# Nanobody variants against a glutamyl-tRNA amidotransferase

The target was glutamyl-tRNA amidotransferase from Candidatus Vogelbacteria, possibly a single domain of it.

Target sequence: MKTAMKNKETVRLSVMRGLSAAFTNEVVAKGRKPDERLSDEEAMAVLKRAANQRKDAAEQFKVGGRPELAASEEAELAIISEFLPAQMNPDDIRRIAEQKKTELGLTDKAKIGILIGAVMKATSGTADGGDVKKIVESLFD

Starting nanobody, numbered sequentially rather than by an antibody scheme: QVQLVESGGGLVQAGGSLRLSCAASGSTSGIKIWGWYRQAPGKQRELVAAIIIGELISYADSVKGRFTLSRDNAKNTVYLQMNSLKPEDTAVYYCNVERGRSYWGQGTQVTVSS

Predicted complex (target, then binder):
């Protein structure tokens, strides 16, 4: 089996240009000058969206029987992932969720959404949203 | 329009260090990417390191841990600190700015002897 290999530094440049455009678009969308900075949280959101787009595209290509195109998307994802913190494991998410639940005094199941939001903010997008939701919901049963 | 002036290249023994500078003149507002590329004889120009203005520094795998990119906003200058140099790092190093279009310096030679 042979896989065609892209020059990794060519892929890196393409990813960097795409991220630069995505950052500029986000800054402008927020009513700022194009040369202004995003906050760390805003930049993380852009990076996560870019990573998710590649994940989604790679899965679509695999389902569609195009593994060479899926590999291309995964190569870009690997570069983007260099800027993302390691995915937070559920135990760390639970620790943060329990801490925030106590800090905010949230004892009512109707307040699950408030806690989910607080945990997502506290983890700056390093936690999987599905994991956060599942863990937070478990704290109110 | 942006003009870029590189300096700091030269000859150095393997294991040594050099610091490259790239000073920008003209309007620097709106620079999106600012960094360094290199081109060895017979090879394509390749990315070495770049800052995405505001957030991120990206390094080529071959230089991670040995090269450090930094910016001095007051001087409109980026620096590439190159440590633990290897003969494979021998190349012409080009400063590059992306602001709507790509701007390049004239290049500075780095030669690493074994």
């Amino acid at each position: 089996m042979k896989t065609a290999m892209k020059n990794k530094e060519t892929v890196r440049l393409s990813v960097m240009r795409g991220l630069s455009a995505a950052f500029t678009n986000e800054v402008v969308a927020k009513g700022r000058k194009p040369d202004e900075r995003l906050s760390d949280e805003e930049a993380m959101a852009v990076l996560k969206r870019a990573a998710n787009q590649r994940k989604d595209a790679a899965e679509q290509f695999k389902v569609g029987g195009r593994p060479e195109l899926a590999a291309s998307e995964e190569a870009e994802l690997a570069i983007i992932s260099e800027f993302l913190p390691a995915q937070m494991n559920p135990d760390d998410i639970r620790r943060i969720a329990e801490q925030k639940k106590t800090e905010l005094g949230l004892t009512d199941k109707a307040k699950i959404g408030i806690l989910i939001g607080a945990v997502m903010k506290a983890t700056s997008g390093t936690a999987d949203g599905g994991d956060v939701k599942k863990i937070v919901e478990s704290l109110f049963d | 329009q942006v003009q870029l002036v590189e300096s700091g290249g030269g000859l150095v023994q393997a294991g040594g260090s050099l610091r490259l500078s790239c000073a920008a003149s003209g309007s620097t507002s709106g620079i999106k990417i600012w960094g360094w590329y290199r081109q060895a004889p017979g090879k394509q120009r390749e990315l070495v390191a770049a800052i995405i203005i505001g957030e991120l520094i990206s390094y080529a795998d071959s230089v991670k841990g040995r090269f450090t990119l930094s910016r001095d906003n007051a001087k409109n200058t980026v620096y590439l600190q190159m440590n633990s140099l290897k003969p494979e790092d021998t190349a012409v190093y080009y400063c590059n700015v992306e602001r709507g279009r790509s701007y390049w310096g004239q290049g500075t030679q780095v030669t690493v002897s074994s």

All structures and changes in binding described here were computed, and none was observed in an experiment.

## CDR2 and its neighboring loops

The first variant changed the binder's glycine 30 to proline in CDR1 and glycine 54 to valine in CDR2. The glycines had only grazed the target's Asp35 and Arg37, respectively. Against the starting design, the pair was computed to be unfavorable. No reliable pose emerged, and although either mutation could have restricted its loop, their effects could not be separated.

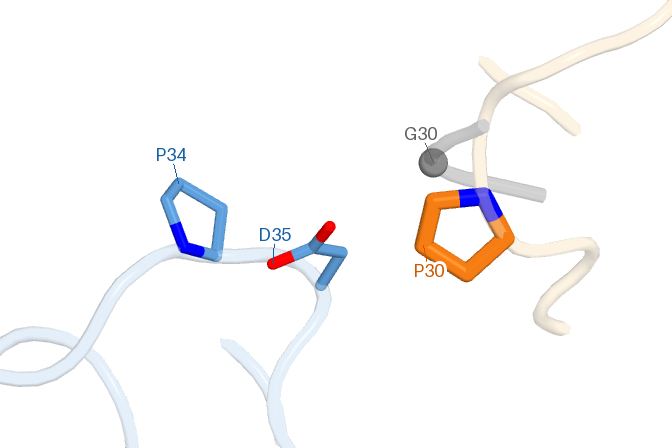
Glycine 30 to proline near the target's Pro34 and Asp35, with the old side chain gray, the new one orange and target residues blue. Each close-up shows one of several predicted models, with close polar atoms joined by dashes; a bond that most other predictions lack is treated as absent in the text.

Four mutations came next: glycine 30 to arginine, leucine 56 to tryptophan, tyrosine 59 to aspartate and glutamate 98 to tryptophan. Gly30 had brushed the target's Asp35, and Leu56 had packed against its Phe23, Leu47 and Phe83. The backbone of Tyr59 had hydrogen-bonded to target Arg12, while Glu98 in CDR3 had formed a salt bridge with Arg17. This variant was expected to be a weaker binder. Its placement was uncertain, and crowding by the tryptophans was only one possible cause.

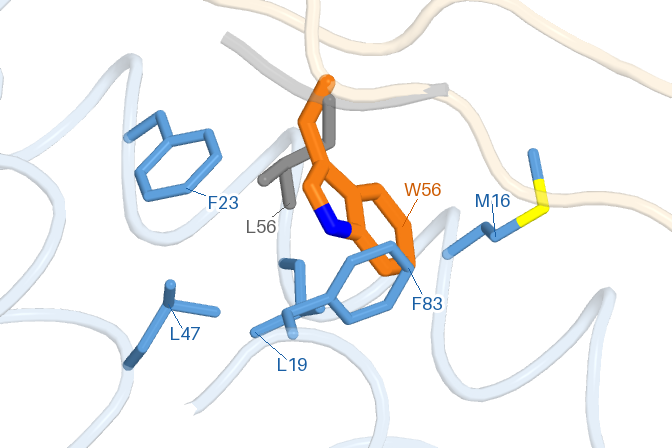
Leucine 56 to tryptophan, overlaid on the earlier pose, with the target's Met16, Leu19, Phe23, Leu47 and Phe83.

Isoleucine 57 to tyrosine altered a CDR2 residue that had made only glancing contact with the target's Phe83. The mutation was predicted to destabilize the complex. It gave no dependable pose, and so slight an original contact did not explain the loss.

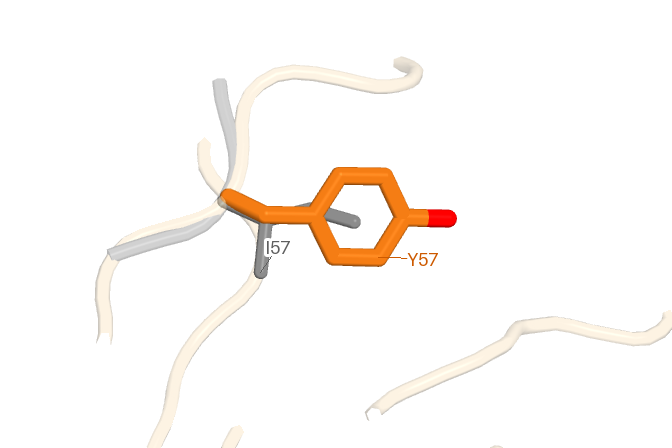
Isoleucine 57 to tyrosine, overlaid on the earlier pose, with no target residue near enough to draw.

Tyrosine 59 to phenylalanine removed a hydroxyl from the residue whose backbone had bonded to the target's Arg12. This was expected to hurt binding. The variant could not be placed with confidence. Phenylalanine has the same backbone, so the hydroxyl may have mattered within the nanobody itself.

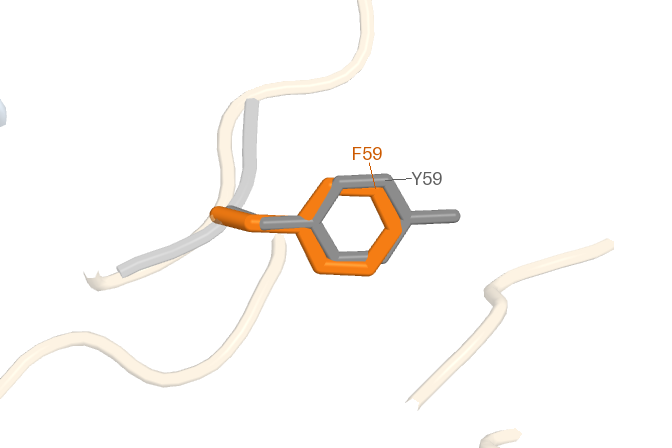
Tyrosine 59 to phenylalanine, overlaid on the earlier pose, with no target residue in drawing range.

Another variant changed isoleucine 52 to leucine, glycine 54 to asparagine, glutamate 55 to aspartate and serine 58 to aspartate, all in CDR2. Ile52 had rested on the target's Met16, Ser20 and Phe23, Gly54 had grazed Arg37, and Glu55 had sat near the like-charged Asp40. Ser58 had hydrogen-bonded to target Arg12 and packed against Met16 and Phe83. The set was computed to be unfavorable. No convincing pose resulted. Aspartate may have been ill suited to the nonpolar surroundings of position 58, but it was not tested alone.

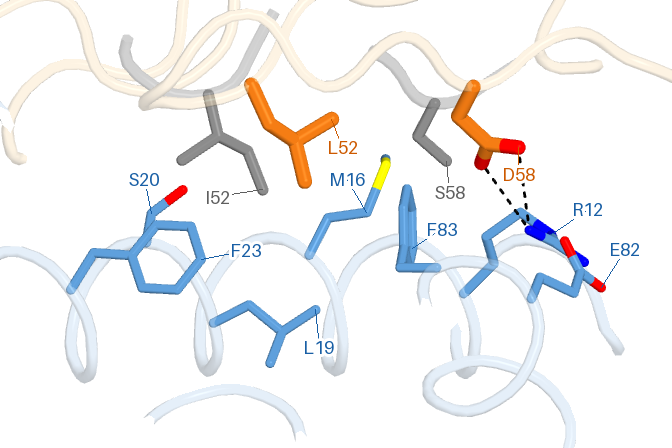
Serine 58 to aspartate and isoleucine 52 to leucine, with target residues including Arg12, Met16, Phe23 and Phe83.

In CDR1, lysine 32 to aspartate was paired with isoleucine 33 to phenylalanine. Lys32 had hydrogen-bonded to the target's Thr24 and the backbone of Pro34, and Ile33 had lain against Met16, Arg17 and Ser20. The two were predicted to destabilize the complex. With the pose unresolved, lost hydrogen bonds and an oversized ring both remained plausible reasons.

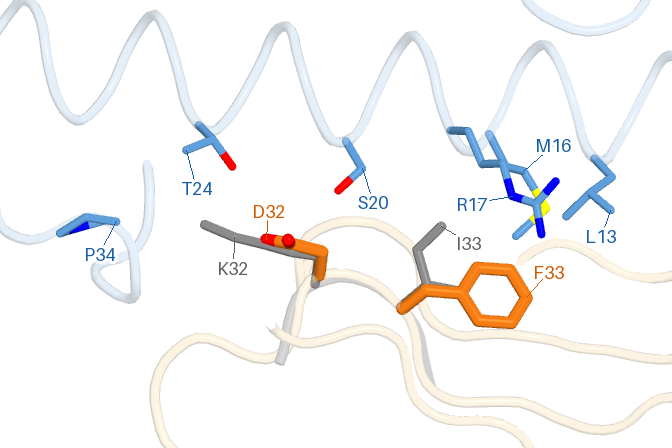
Isoleucine 33 to phenylalanine and lysine 32 to aspartate, overlaid on the earlier pose, near the target's Met16, Arg17, Ser20, Thr24 and Pro34.

Glycine 54 to asparagine and serine 58 to aspartate returned, now with glutamate 55 to glycine and glutamate 98 to leucine. The original residues had, in that order, brushed the target's Arg37, contacted Arg12, Met16 and Phe83, sat near Asp40, and paired with Arg17. The result was expected to be a weaker binder than the starting design, still the current lead. It had no trustworthy pose, and no single mutation could be blamed.

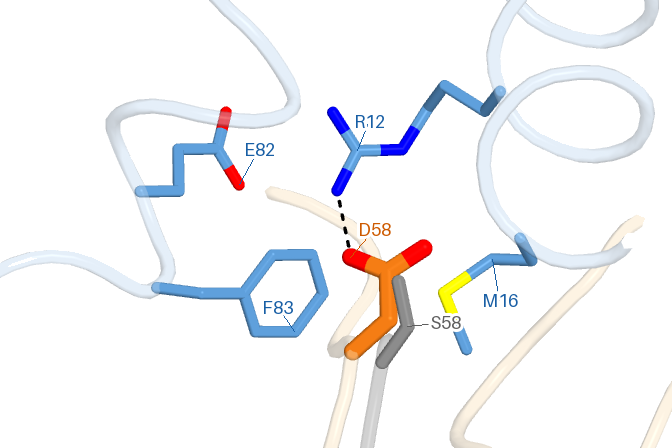
Serine 58 to aspartate with the target's Arg12, Met16, Glu82 and Phe83.

## The nonpolar patch around Phe23 and Phe83

Isoleucine 52 to methionine was tried alone, at the residue that had packed against the target's Met16, Ser20 and Phe23. It was predicted to stabilize the complex, and the variant became the current lead. Met52 kept the Met16 contact and traded the other two for Leu19 and Phe83, while the binder's Lys32 lost its bond to the Pro34 backbone. The longer, unbranched side chain probably reached further into the nonpolar patch.

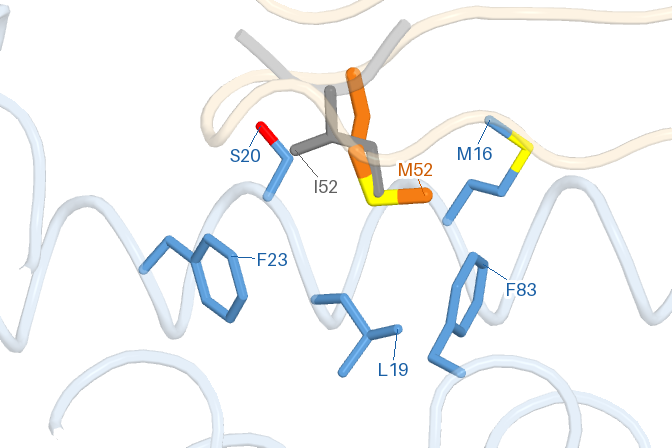
Isoleucine 52 to methionine among the target's Met16, Leu19, Ser20, Phe23 and Phe83.

On that background, leucine 56 to isoleucine reshaped the side chain lying against the target's Phe23, Leu47 and Phe83. This was computed to be strongly unfavorable. No reliable pose remained. The two residues are equal in size and similarly hydrophobic, so branching next to the backbone may have spoiled the packing or the loop's shape.

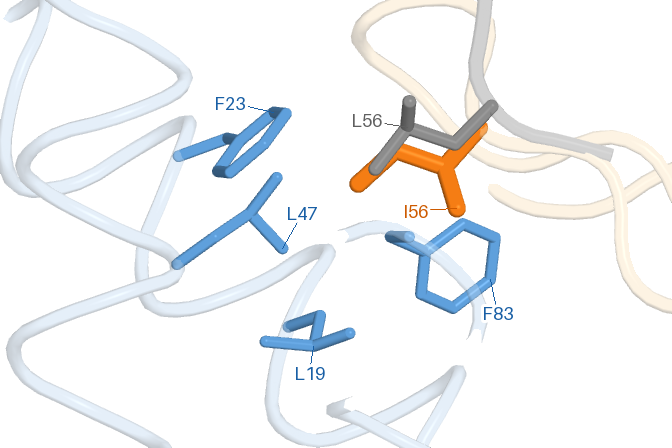
Leucine 56 to isoleucine, overlaid on the earlier pose, beside the target's Leu19, Phe23, Leu47 and Phe83.

## The charged edges near Asp40 and Arg17

Glycine 54 to arginine was combined with serine 102 to glutamate in CDR3. In the current lead, Gly54 had just reached the target's Phe23, and Ser102 had no persistent contact. The pair was expected to help binding, and both were carried forward. Arg54 formed a salt bridge with the target's Asp40 and a hydrogen bond to the Leu38 backbone, despite lying near the like-charged Arg37. Glu102 paired with target Arg17. Elsewhere, the binder's Asp61 gained a backbone hydrogen bond to Glu9, and its Ile53 left Ser20. Complementary charges probably contributed, though neither mutation was isolated.

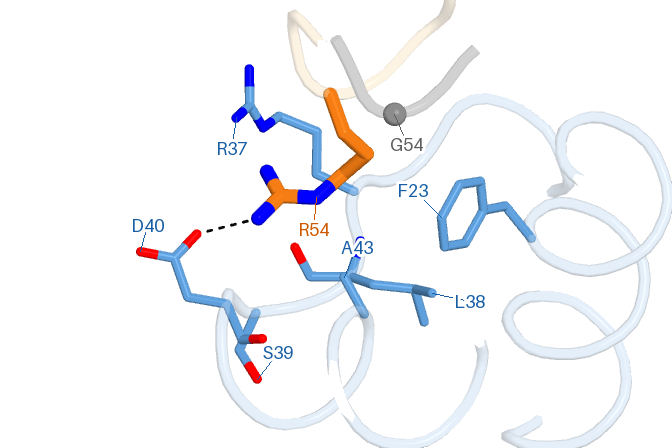
Glycine 54 to arginine with target residues including Arg37, Leu38 and Asp40.

Glutamate 55 to glycine, now on its own, removed a side chain that had no lasting contact with the target. It was predicted to destabilize the complex severely. The pose became uncertain, and the contacts offered no explanation. Glycine may have made CDR2 too flexible.

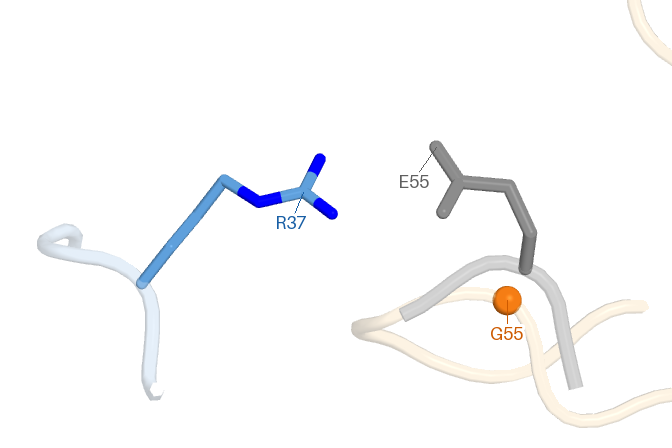
Glutamate 55 to glycine, overlaid on the earlier pose, near the target's Arg37.

Glutamate 98 to aspartate shortened a residue that had both packed against the target's Arg17 and formed a salt bridge with it. The change was computed to be about neutral and was not kept. Asp98 retained the salt bridge without the packing, suggesting that the acid's length mattered little.

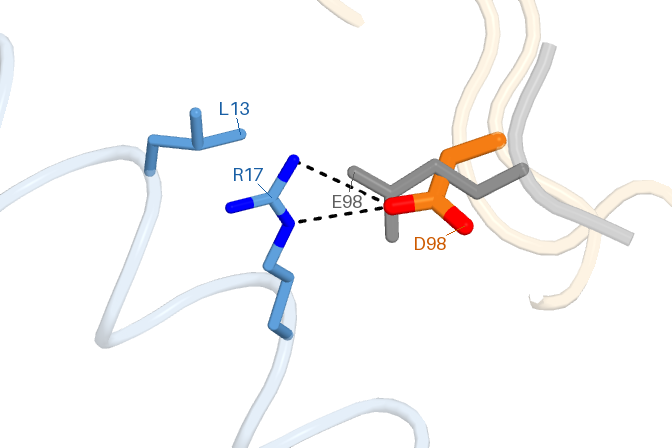
Glutamate 98 to aspartate with the target's Leu13 and Arg17.

## The Ser20 helix, the Leu38 loop and the Glu82 edge

The next variant changed lysine 32 to asparagine, isoleucine 53 to asparagine, isoleucine 57 to lysine and glutamate 98 to isoleucine. Lys32 had hydrogen-bonded to the target's Thr24, Ile53 had packed on Phe23, Ile57 had grazed Phe83, and Glu98 had paired with Arg17. Expected to be a stronger binder, it became the current lead with all four mutations.

The pose shifted. Asn32 hydrogen-bonded to target Thr24 and to both the side chain and backbone of Ser20, and lay against Phe23. Asn53 bonded to the Leu38 backbone and packed against Leu38 and Ala43. Lys57 only skimmed Glu82 and Phe83, while Ile98 covered Met16, Arg17 and Ser20. The binder's Ile31 also gained a backbone hydrogen bond to Arg37, and its framework Tyr37 met Arg12. Short amides probably suited the exposed polar groups, and Glu102 may have made an acid at 98 dispensable, but the credit belonged to the set.

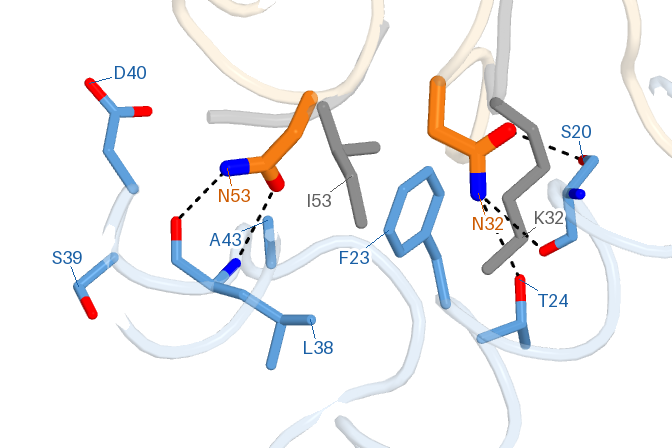
Isoleucine 53 to asparagine and lysine 32 to asparagine, with the old binder overlaid on the new pose, near the target's Ser20, Phe23, Thr24, Leu38 and Ala43.

Alanine 50 to valine came with serine 58 to arginine. In the shifted pose both old residues had packed on the target's Phe83, and Ser58 had also rested against and hydrogen-bonded to Glu82. The pair was expected neither to help nor to hurt appreciably, and the current lead stayed. Val50 still touched Phe83, and Arg58 bonded to the backbones of Glu82 and Phe83. The larger side chains covered the same residues, apparently adding little.

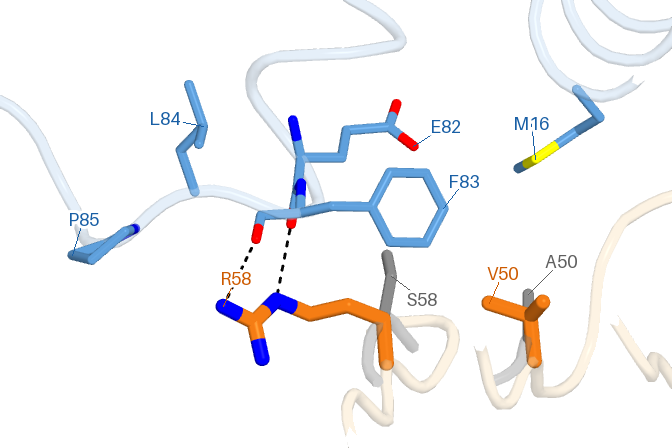
Serine 58 to arginine and alanine 50 to valine, with target residues including Met16, Glu82 and Phe83.

Glutamate 55 to glycine was tried on this background too, where Glu55 had made only faint contact with the target's Asp40. The variant was expected to be a much weaker binder. Gly55 held no stable contact and the pose moved. The binder's Asn32 lost its hydrogen bonds to Ser20 while gaining one to the Leu38 backbone, Ile31 lost its bond to Arg37, and Glu46 approached the like-charged target Glu9. Again, Glu55 seemed to act indirectly, perhaps by supporting the loop.

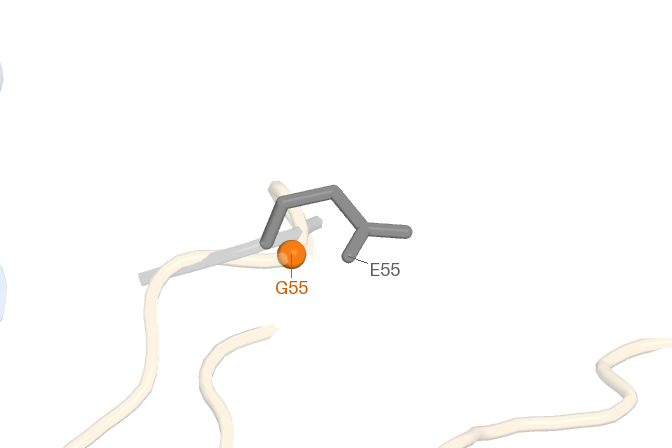
Glutamate 55 to glycine, with the old binder overlaid on the new pose and no target residue close enough to draw.

## The whole interface

The best design carried Asn32, Met52, Asn53, Arg54, Lys57, Ile98 and Glu102. It was expected to be a far stronger binder than the starting nanobody, with moderate confidence in its modelled interface.

Final sequence: QVQLVESGGGLVQAGGSLRLSCAASGSTSGINIWGWYRQAPGKQRELVAAIMNRELKSYADSVKGRFTLSRDNAKNTVYLQMNSLKPEDTAVYYCNVIRGREYWGQGTQVTVSS

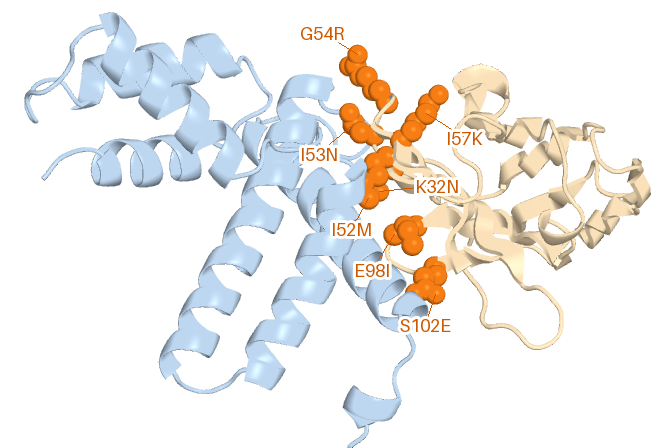
The final complex, with the target pale blue, the binder pale orange and side chains that differ from the start as orange spheres.

The predictions favored flexible, nonpolar methionine at binder position 52, which ended up against the target's Leu19, Phe23, Leu47 and Phe83, and isoleucines at 33 and 98 over Met16 and Ser20. Around this core they favored, as parts of combined changes, asparagine at 32 for Ser20 and Thr24, asparagine at 53 and arginine at 54 for the Leu38 backbone, and glutamate at 102 for Arg17. Enlarging positions 50 and 58 together brought no predicted gain. The clearest mutations to avoid were glycine at 55 and isoleucine at 56, followed by tyrosine at 57 and phenylalanine at 59. Even residues with little direct contact were predicted to matter, so the models favored keeping Glu55 and Tyr59 along with Leu56.